Interviewer: The target is a glutathione S-transferase from Rhodospirillales.

Target sequence: MRRALIYHICRQDEWIKARAAGIYNGSSQDINDGFIHFSTAKLIIESAAKHRFGQDNLALIEVNSEDLGDKLKWEISRNNVEFPHLYDALKINLVIRDYNLKLGSDGTHVFPRHWNLG

Starting binder: DEEDEEDELFLLLKAIFKSMTEEEKRVVQRMIEEMRDLGVSNYRILLAVVEFYNNVILPARAARR

The predicted pose of the binder on its target:
Amino acid sequence: MRRALIYHICRQDEWIKARAAGIYNGSSQDINDGFIHFSTAKLIIESAAKHRFGQDNLALIEVNSEDLGDKLKWEISRNNVEFPHLYDALKINLVIRDYNLKLGSDGTHVFPRHWNLG
Amino acid sequence: DEEDEEDELFLLLKAIFKSMTEEEKRVVQRMIEEMRDLGVSNYRILLAVVEFYNNVILPARAARR
């Protein structure tokens, strides 16, 4: 089975607290929904534009989906597209890298070009 | 349908946001954050920002000329 990198966006203040605690429980929306929302490399830029429009002080987090075990479930969303949902907390030692996701002039975000996203 | 309307609204909102001053952007950013914290849907947030632009920002700019 092919390895898949998956991506999550949260507020920097949430991320700082998670790194200090060693575990990330999800954003306020994730907690309300009961799982942590991730997206694929192909879809993360579009997802951010739609769901994080105009928000600054964000972190982009990269995880290998193969490291998350059977609590990661690929579930269909509104567009008949499967998205990875994690029904567990995320252990910080599983995070490959993070990135300070800056807000661009048009209200969308500036992603790291060398991550091959989009 | 609703997805097509959101895409058109989103394109308009990008243009509006790009035209804003830094002070106007800070006000709008706080408005968006507060509505998301209250659980307001994405569509209603974007519509509210466009309405704020038309009813508050544009008139304020016209008054300063």
């Amino acid at each position: 089975m092919r390895r898949a990198l998956i991506y999550h966006i949260c507020r920097q203040d949430e991320w700082i607290k998670a790194r200090a605690a060693g575990i990330y429980n999800g954003s306020s929306q994730d907690i309300n929904d009961g799982f942590i929302h991730f997206s694929t490399a192909k879809l993360i830029i579009e997802s951010a534009a739609k769901h994080r429009f105009g928000q600054d002080n964000l972190a982009l987090i990269e995880v290998n989906s193969e490291d998350l075990g059977d609590k990661l479930k690929w579930e269909i969303s509104r567009n008949n597209v499967e998205f990875p949902h994690l029904y567990d907390a995320l252990k910080i030692n599983l995070v490959i890298r993070d990135y300070n996701l800056k807000l661009g002039s048009d209200g969308t975000h500036v992603f790291p070009r060398h991550w091959n996203l989009g | 349908d609703e997805e097509d309307e959101e895409d058109e609204l989103f394109l308009l909102l990008k243009a509006i946001f790009k035209s804003m001053t830094e002070e106007e952007k800070r006000v709008v950013q706080r408005m968006i954050e507060e509505m998301r914290d209250l659980g307001v849907s994405n569509y209603r947030i974007l519509l509210a920002v466009v309405e704020f632009y038309n009813n508050v920002i544009l008139p304020a700019r016209a008054a300063r000329r």

Designer: All structures and binding outcomes here are computer predictions, not measurements.

Interviewer: The first trial makes two mutations, D1S and F17W. Binder D1 has no steady contact, while F17, in helix 1, rests against target F53, G54, L103, D106 and G107. True or false: predicted affinity rises.

Designer: True, and this becomes the incumbent. W17 keeps those contacts except L103, and S1 stays free. Binder I32 also picks up target Q55. The broader ring may suit this patch, but the contacts don't establish which mutation helps.

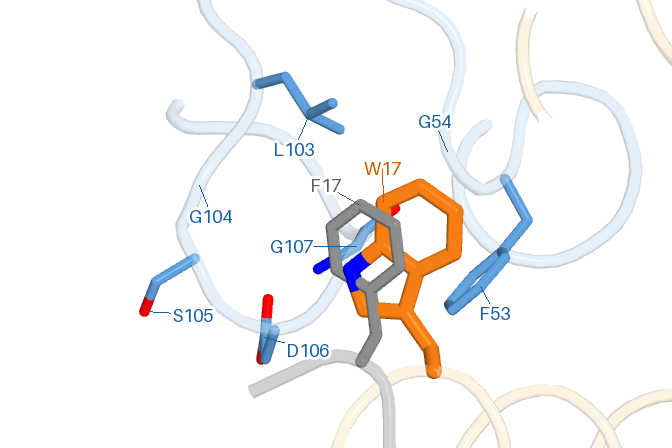
F17W beside target F53, G54 and L103 to G107, with the old side chain gray, the new one orange and target residues blue. These views use one predicted model apiece and draw its polar contacts as dashes; the discussion ignores those that don't recur across predictions.

Interviewer: In helix 2, binder R36 hydrogen-bonds to the backbone of target H51 and sits near the like-charged R52. Does R36G compromise predicted binding?

Designer: Yes, so it is dropped. G36 only grazes target S28. Glycine removes the like-charge pairing, but it offers no side chain for a polar contact and probably loosens the helix.

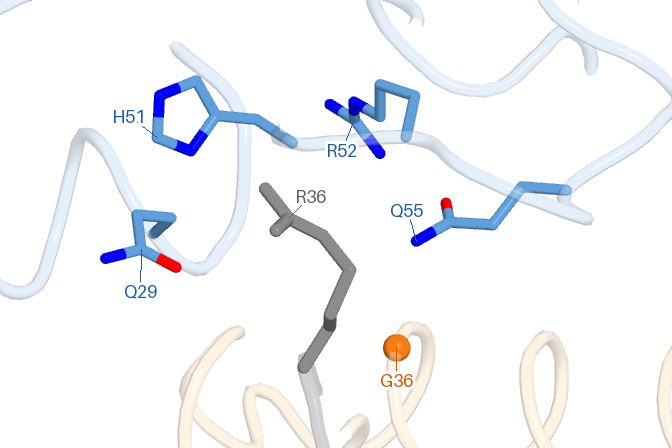
R36G with target Q29, H51, R52 and Q55.

Interviewer: Next come L13R, K14L, V40F and N42T. Binder L13 and K14 lean on target F53, the loop residue V40 brushes target Q29, and N42, in helix 3, hydrogen-bonds to target K50 and H51. How is the computed favourability of binding affected?

Designer: It falls sharply, and the model cannot place the binder reliably. Putting a charge against F53 or disturbing the hydrogen bonds at 42 could be responsible, but the four changes can't be separated.

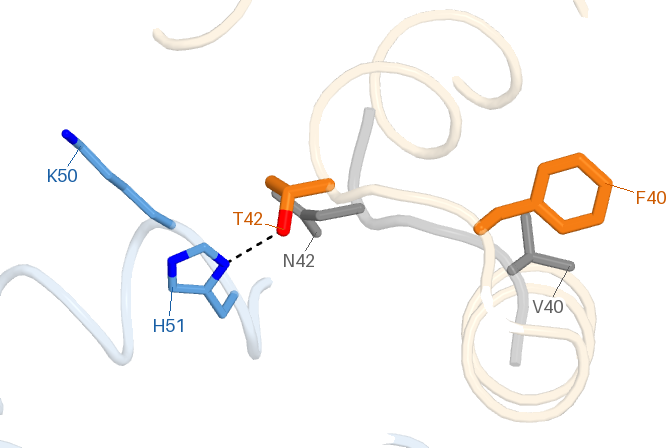
N42T and V40F with target K50 and H51.

Interviewer: Take E3D, F10L, W17V and D37N. Binder E3 touches target R78, F10 lies against A49, K50 and F53, W17 covers its patch, and D37 forms a salt bridge with target R11. True or false: modelled affinity improves.

Designer: False; it drops steeply, with no dependable bound structure. I suspect shrinking both aromatic residues strips too much cover from target F53, though no mutation is isolated here.

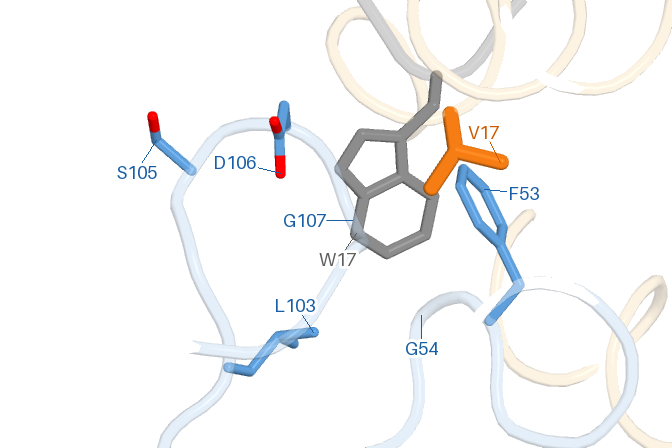
W17V with target F53, G54, L103 and S105 to G107.

Interviewer: Binder N54, in helix 3, makes no lasting contact with the target. Does N54Y compromise predicted binding?

Designer: No, it's an improvement, and it joins the incumbent. Y54 makes no steady contact either, though binder Q29 gains a backbone hydrogen bond to target Q55. Tyrosine might steady the binder's fold; direct contacts don't explain the gain.

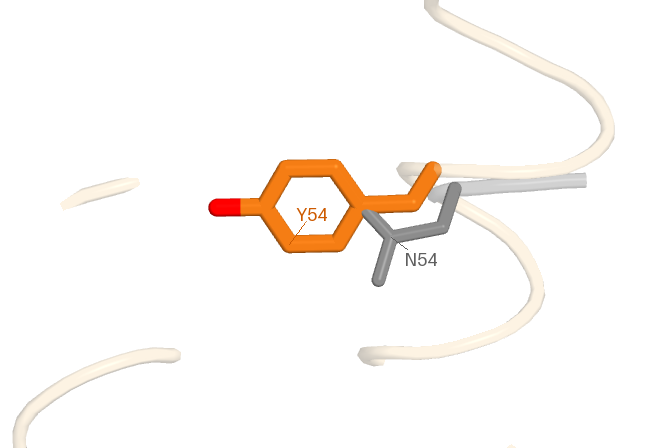
N54Y, with no target residue near enough to draw.

Interviewer: What do D37F and L38I do to the computed favourability of binding? Binder D37 pairs with target R11, and L38 has no steady partner.

Designer: It goes down, so the incumbent stands. Neither new residue holds a contact. The likeliest cost is the loss of a polar partner for R11, although L38I may contribute.

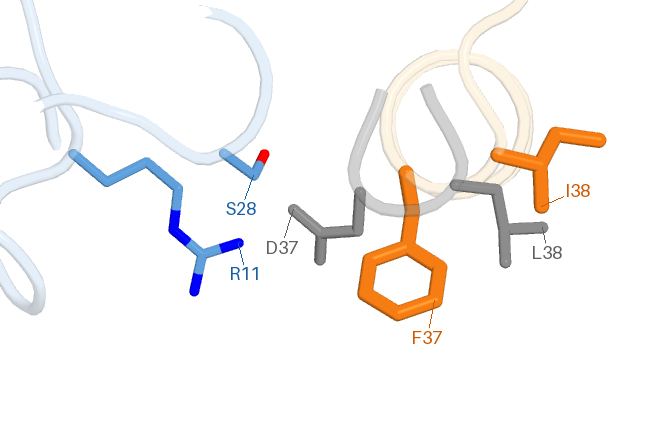
D37F and L38I with target R11 and S28.

Interviewer: Now L13A and R36K. Binder L13 sits on target F53, while R36 bonds to the H51 backbone and presses against R52. True or false: expected affinity increases.

Designer: False; it stays about level, and neither is kept. A13 still reaches F53, and K36 retains the backbone bond while touching target Q55. Apparently a small nonpolar residue can serve at 13, and lysine can stand in for arginine.

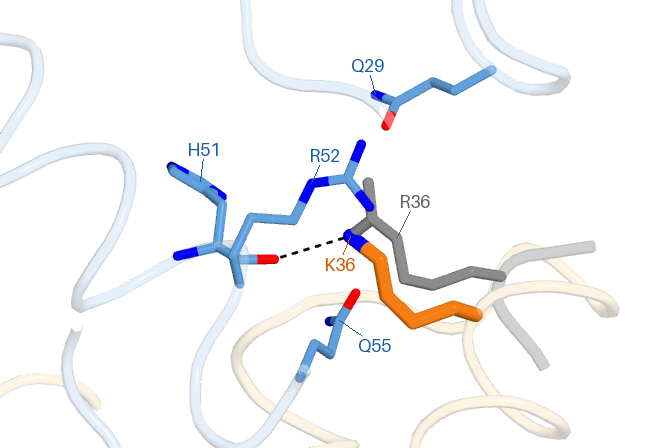
R36K with target Q29, H51, R52 and Q55.

Interviewer: In helix 2, binder Q29 hydrogen-bonds to target G54 and Q55, and I32 nestles against Q55. Do Q29S and I32T compromise predicted binding?

Designer: Yes, severely, and both are discarded. S29 keeps the bond to the G54 backbone, but T32 hardly reaches Q55. Two smaller side chains probably fill the space along this target loop poorly.

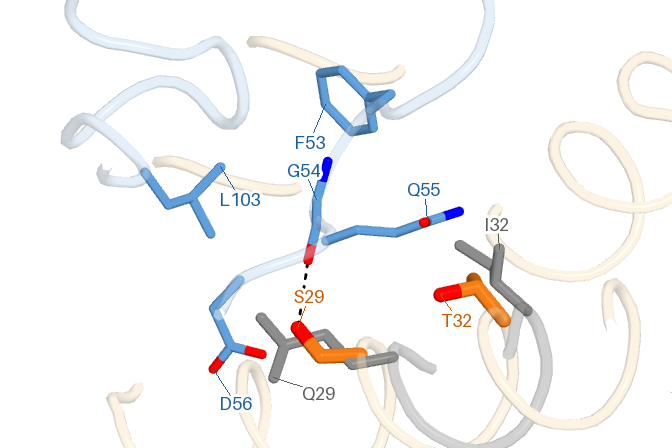
Q29S and I32T with target F53 to D56 and L103.

Interviewer: Consider E33R and N42D. Binder E33 skims target R11 and Q55. N42 bonds to the backbone of target K50 and rests on H51. How does the computed favourability respond?

Designer: It goes up, and both enter the incumbent. D42 hydrogen-bonds to H51 itself, and binder W17 now reaches target L103. An acid plausibly suits the area around K50 and H51. R33 lies near the like-charged R11, which hardly looks helpful, but neither mutation is tested alone.

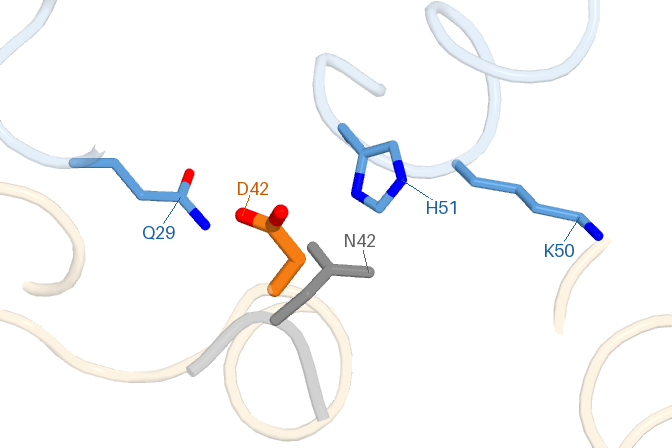
N42D with target Q29, K50 and H51.

Interviewer: The next trial combines E6S, F10M, L13E and K25E. Binder E6 has a salt bridge to target K50, F10 touches A49, L13 touches F53, and K25 grazes S105. True or false: predicted affinity rises.

Designer: False; it plunges, and no trustworthy pose emerges. Removing the K50 salt bridge and setting an acid against F53 are both plausible causes. The incumbent is unchanged.

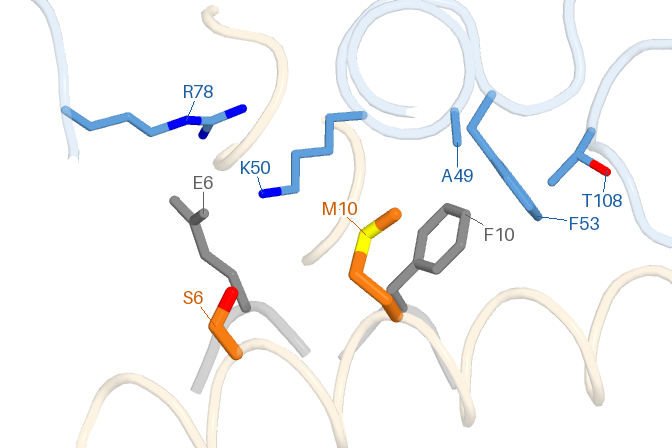
F10M and E6S, overlaid on the earlier design's pose, with target A49, K50, F53, R78 and T108.

Interviewer: Binder Q29 hydrogen-bonds to the backbone of target G54. Does Q29S by itself compromise modelled binding?

Designer: Yes, by a wide margin, so Q29 stays. Serine keeps that bond and adds a backbone bond to target Q55, yet binder W17 loses target L103 and I32 loses Q55. I infer that a long side chain here supports the surrounding packing, which hydrogen bonds alone can't replace.

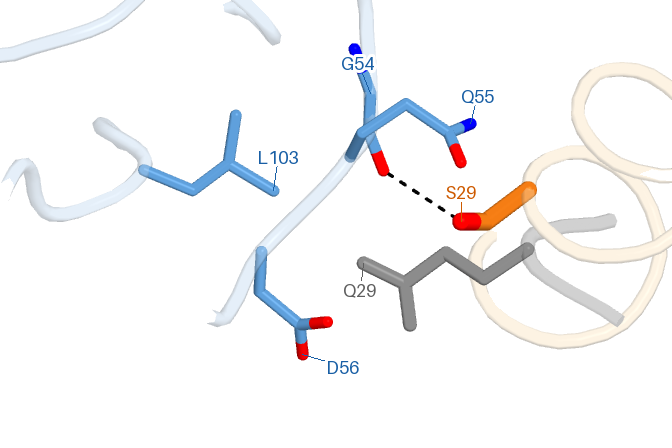
Q29S with target G54, Q55, D56 and L103.

Interviewer: Now F10M, K14R, Q29K and R36N. Binder F10 touches target A49, K14 lies on D106 and T108, and Q29 bonds to G54. R36 bonds to target Q29 and H51, close to R52. What happens to the computed favourability?

Designer: It rises, and all four are carried forward. M10 spans target A49, K50 and F53. R14 adds a salt bridge to D106, while K29 forms one with D56 and packs against L103. N36 hydrogen-bonds to target R11, and the like-charge pairing with R52 is gone. Better charge matching is a reasonable explanation, with the credit undivided. F10M also featured in an earlier collapse, so it evidently isn't ruinous in every setting.

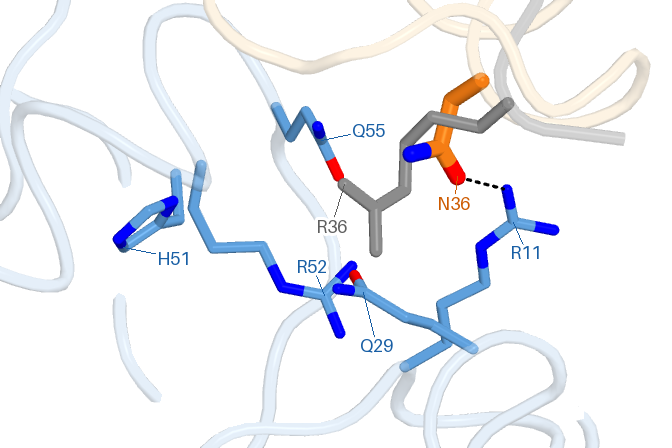
R36N with target R11, Q29, H51, R52 and Q55.

Interviewer: Take W17F and R33Q. Binder W17 covers target F53, G54, L103, D106 and G107, and R33 just brushes R11. True or false: expected affinity improves.

Designer: False; it is roughly unchanged, so the incumbent remains. F17 keeps F53, D106 and G107, trading G54 and L103 for S105. Q33 is just as marginal as R33. Either aromatic ring seems adequate at 17, which cautions against crediting tryptophan for the first trial's gain.

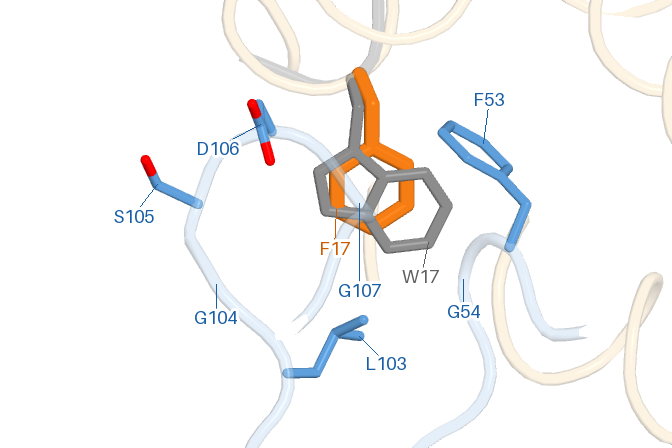
W17F with target F53, G54 and L103 to G107.

Interviewer: Next are E6D, R14Y, K25Q and R33E. Binder E6 forms salt bridges with target K50 and R78, and R14 with D106. K25 and R33 only skim target S105 and R11. Is predicted binding compromised?

Designer: Yes, and the set is rejected. D6 and Q25 hold no steady contact, and E33 grazes target D56 and N57. Y14 packs against F53 and T108 but cannot pair with D106. The lost salt bridges probably matter most, with aspartate seemingly too short at 6.

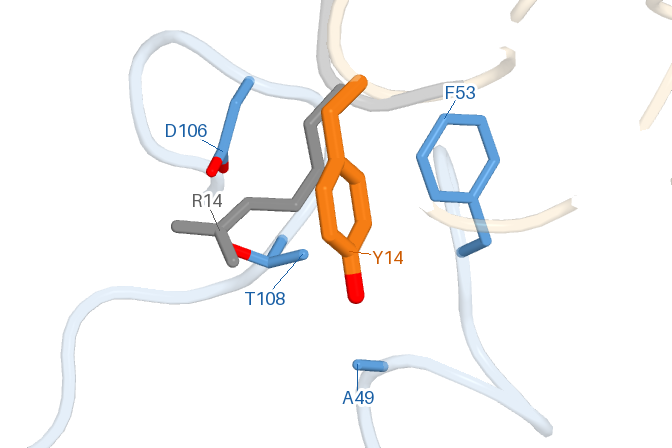
R14Y with target A49, F53, D106 and T108.

Interviewer: Binder D37 still has its salt bridge to target R11. How does D37N alone affect the computed favourability?

Designer: It is essentially unaffected, and the incumbent keeps D37. N37 hydrogen-bonds to R11 instead, so a polar partner seems sufficient, charged or not. That fits the setback with phenylalanine, and suggests D37N wasn't the main problem when it accompanied W17V.

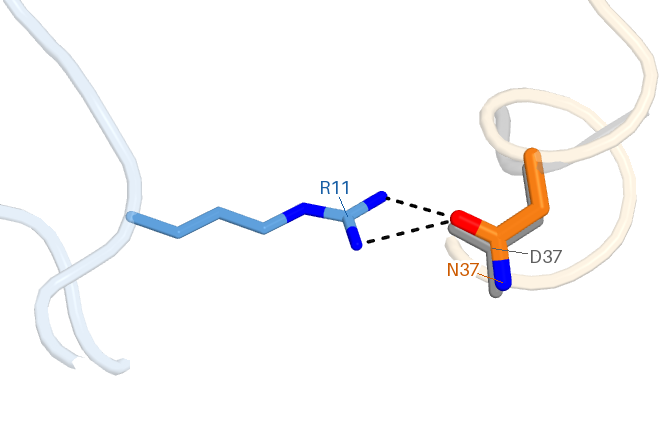
D37N with target R11.

Interviewer: Consider K29Q, N36D, D42E and L46A. Binder K29 engages target D56 and L103, N36 bonds to R11, D42 bonds to H51, and L46, in helix 3, rests on F53. True or false: modelled affinity rises.

Designer: False; it declines. Q29 returns to the G54 backbone, E42 touches H51 without the hydrogen bond, and A46 loses F53. D36 gains a salt bridge with R11, but that apparently cannot offset the combined losses.

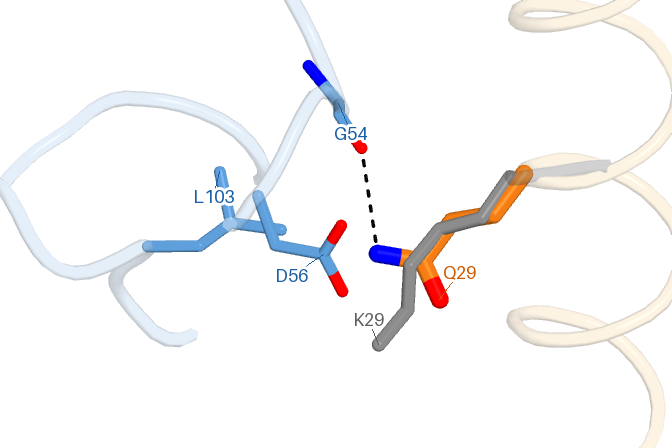
K29Q with target G54, D56 and L103.

Interviewer: Which design comes out best overall?

Designer: The incumbent from the twelfth trial, carrying D1S, F10M, K14R, F17W, Q29K, E33R, R36N, N42D and N54Y. It is predicted to bind far better than the start, with a confidently modelled interface.

Final binder: SEEDEEDELMLLLRAIWKSMTEEEKRVVKRMIREMNDLGVSDYRILLAVVEFYYNVILPARAARR

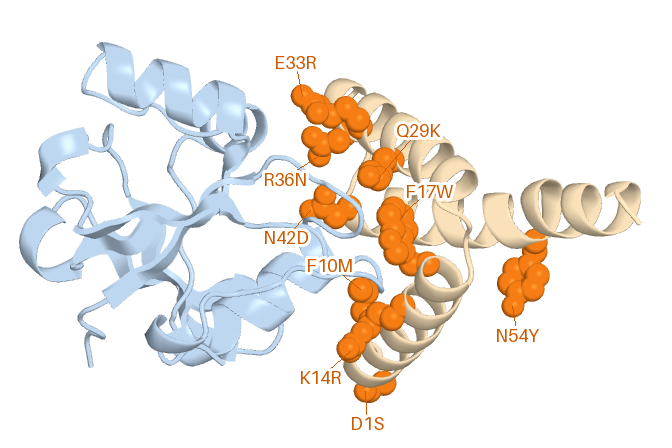
The whole final complex, with the target pale blue, the binder pale orange and side chains that differ from the start as orange spheres.

Interviewer: What does this target want from a binder?

Designer: The predictions favor nonpolar cover around target F53, supplied by binder positions 10, 13, 17 and 46, with an aromatic ring at 17 and I32 packed against target G54 and Q55. Position 29 needs length, and lysine there reaches both D56 and L103.

Around that core they favor matched polar partners: glutamate at 6 for target K50 and R78, arginine at 14 for D106, aspartate at 42 for H51, and asparagine at 36 with aspartate or asparagine at 37 for R11. Tyrosine at 54 helps without a steady contact.

The clearest things to avoid are serine at 29 and glycine at 36. Charges at 13, shrinking 10 and 17 together, shortening 6 and a hydrophobic residue at 37 also look unfavorable, though that evidence comes only from combined mutations.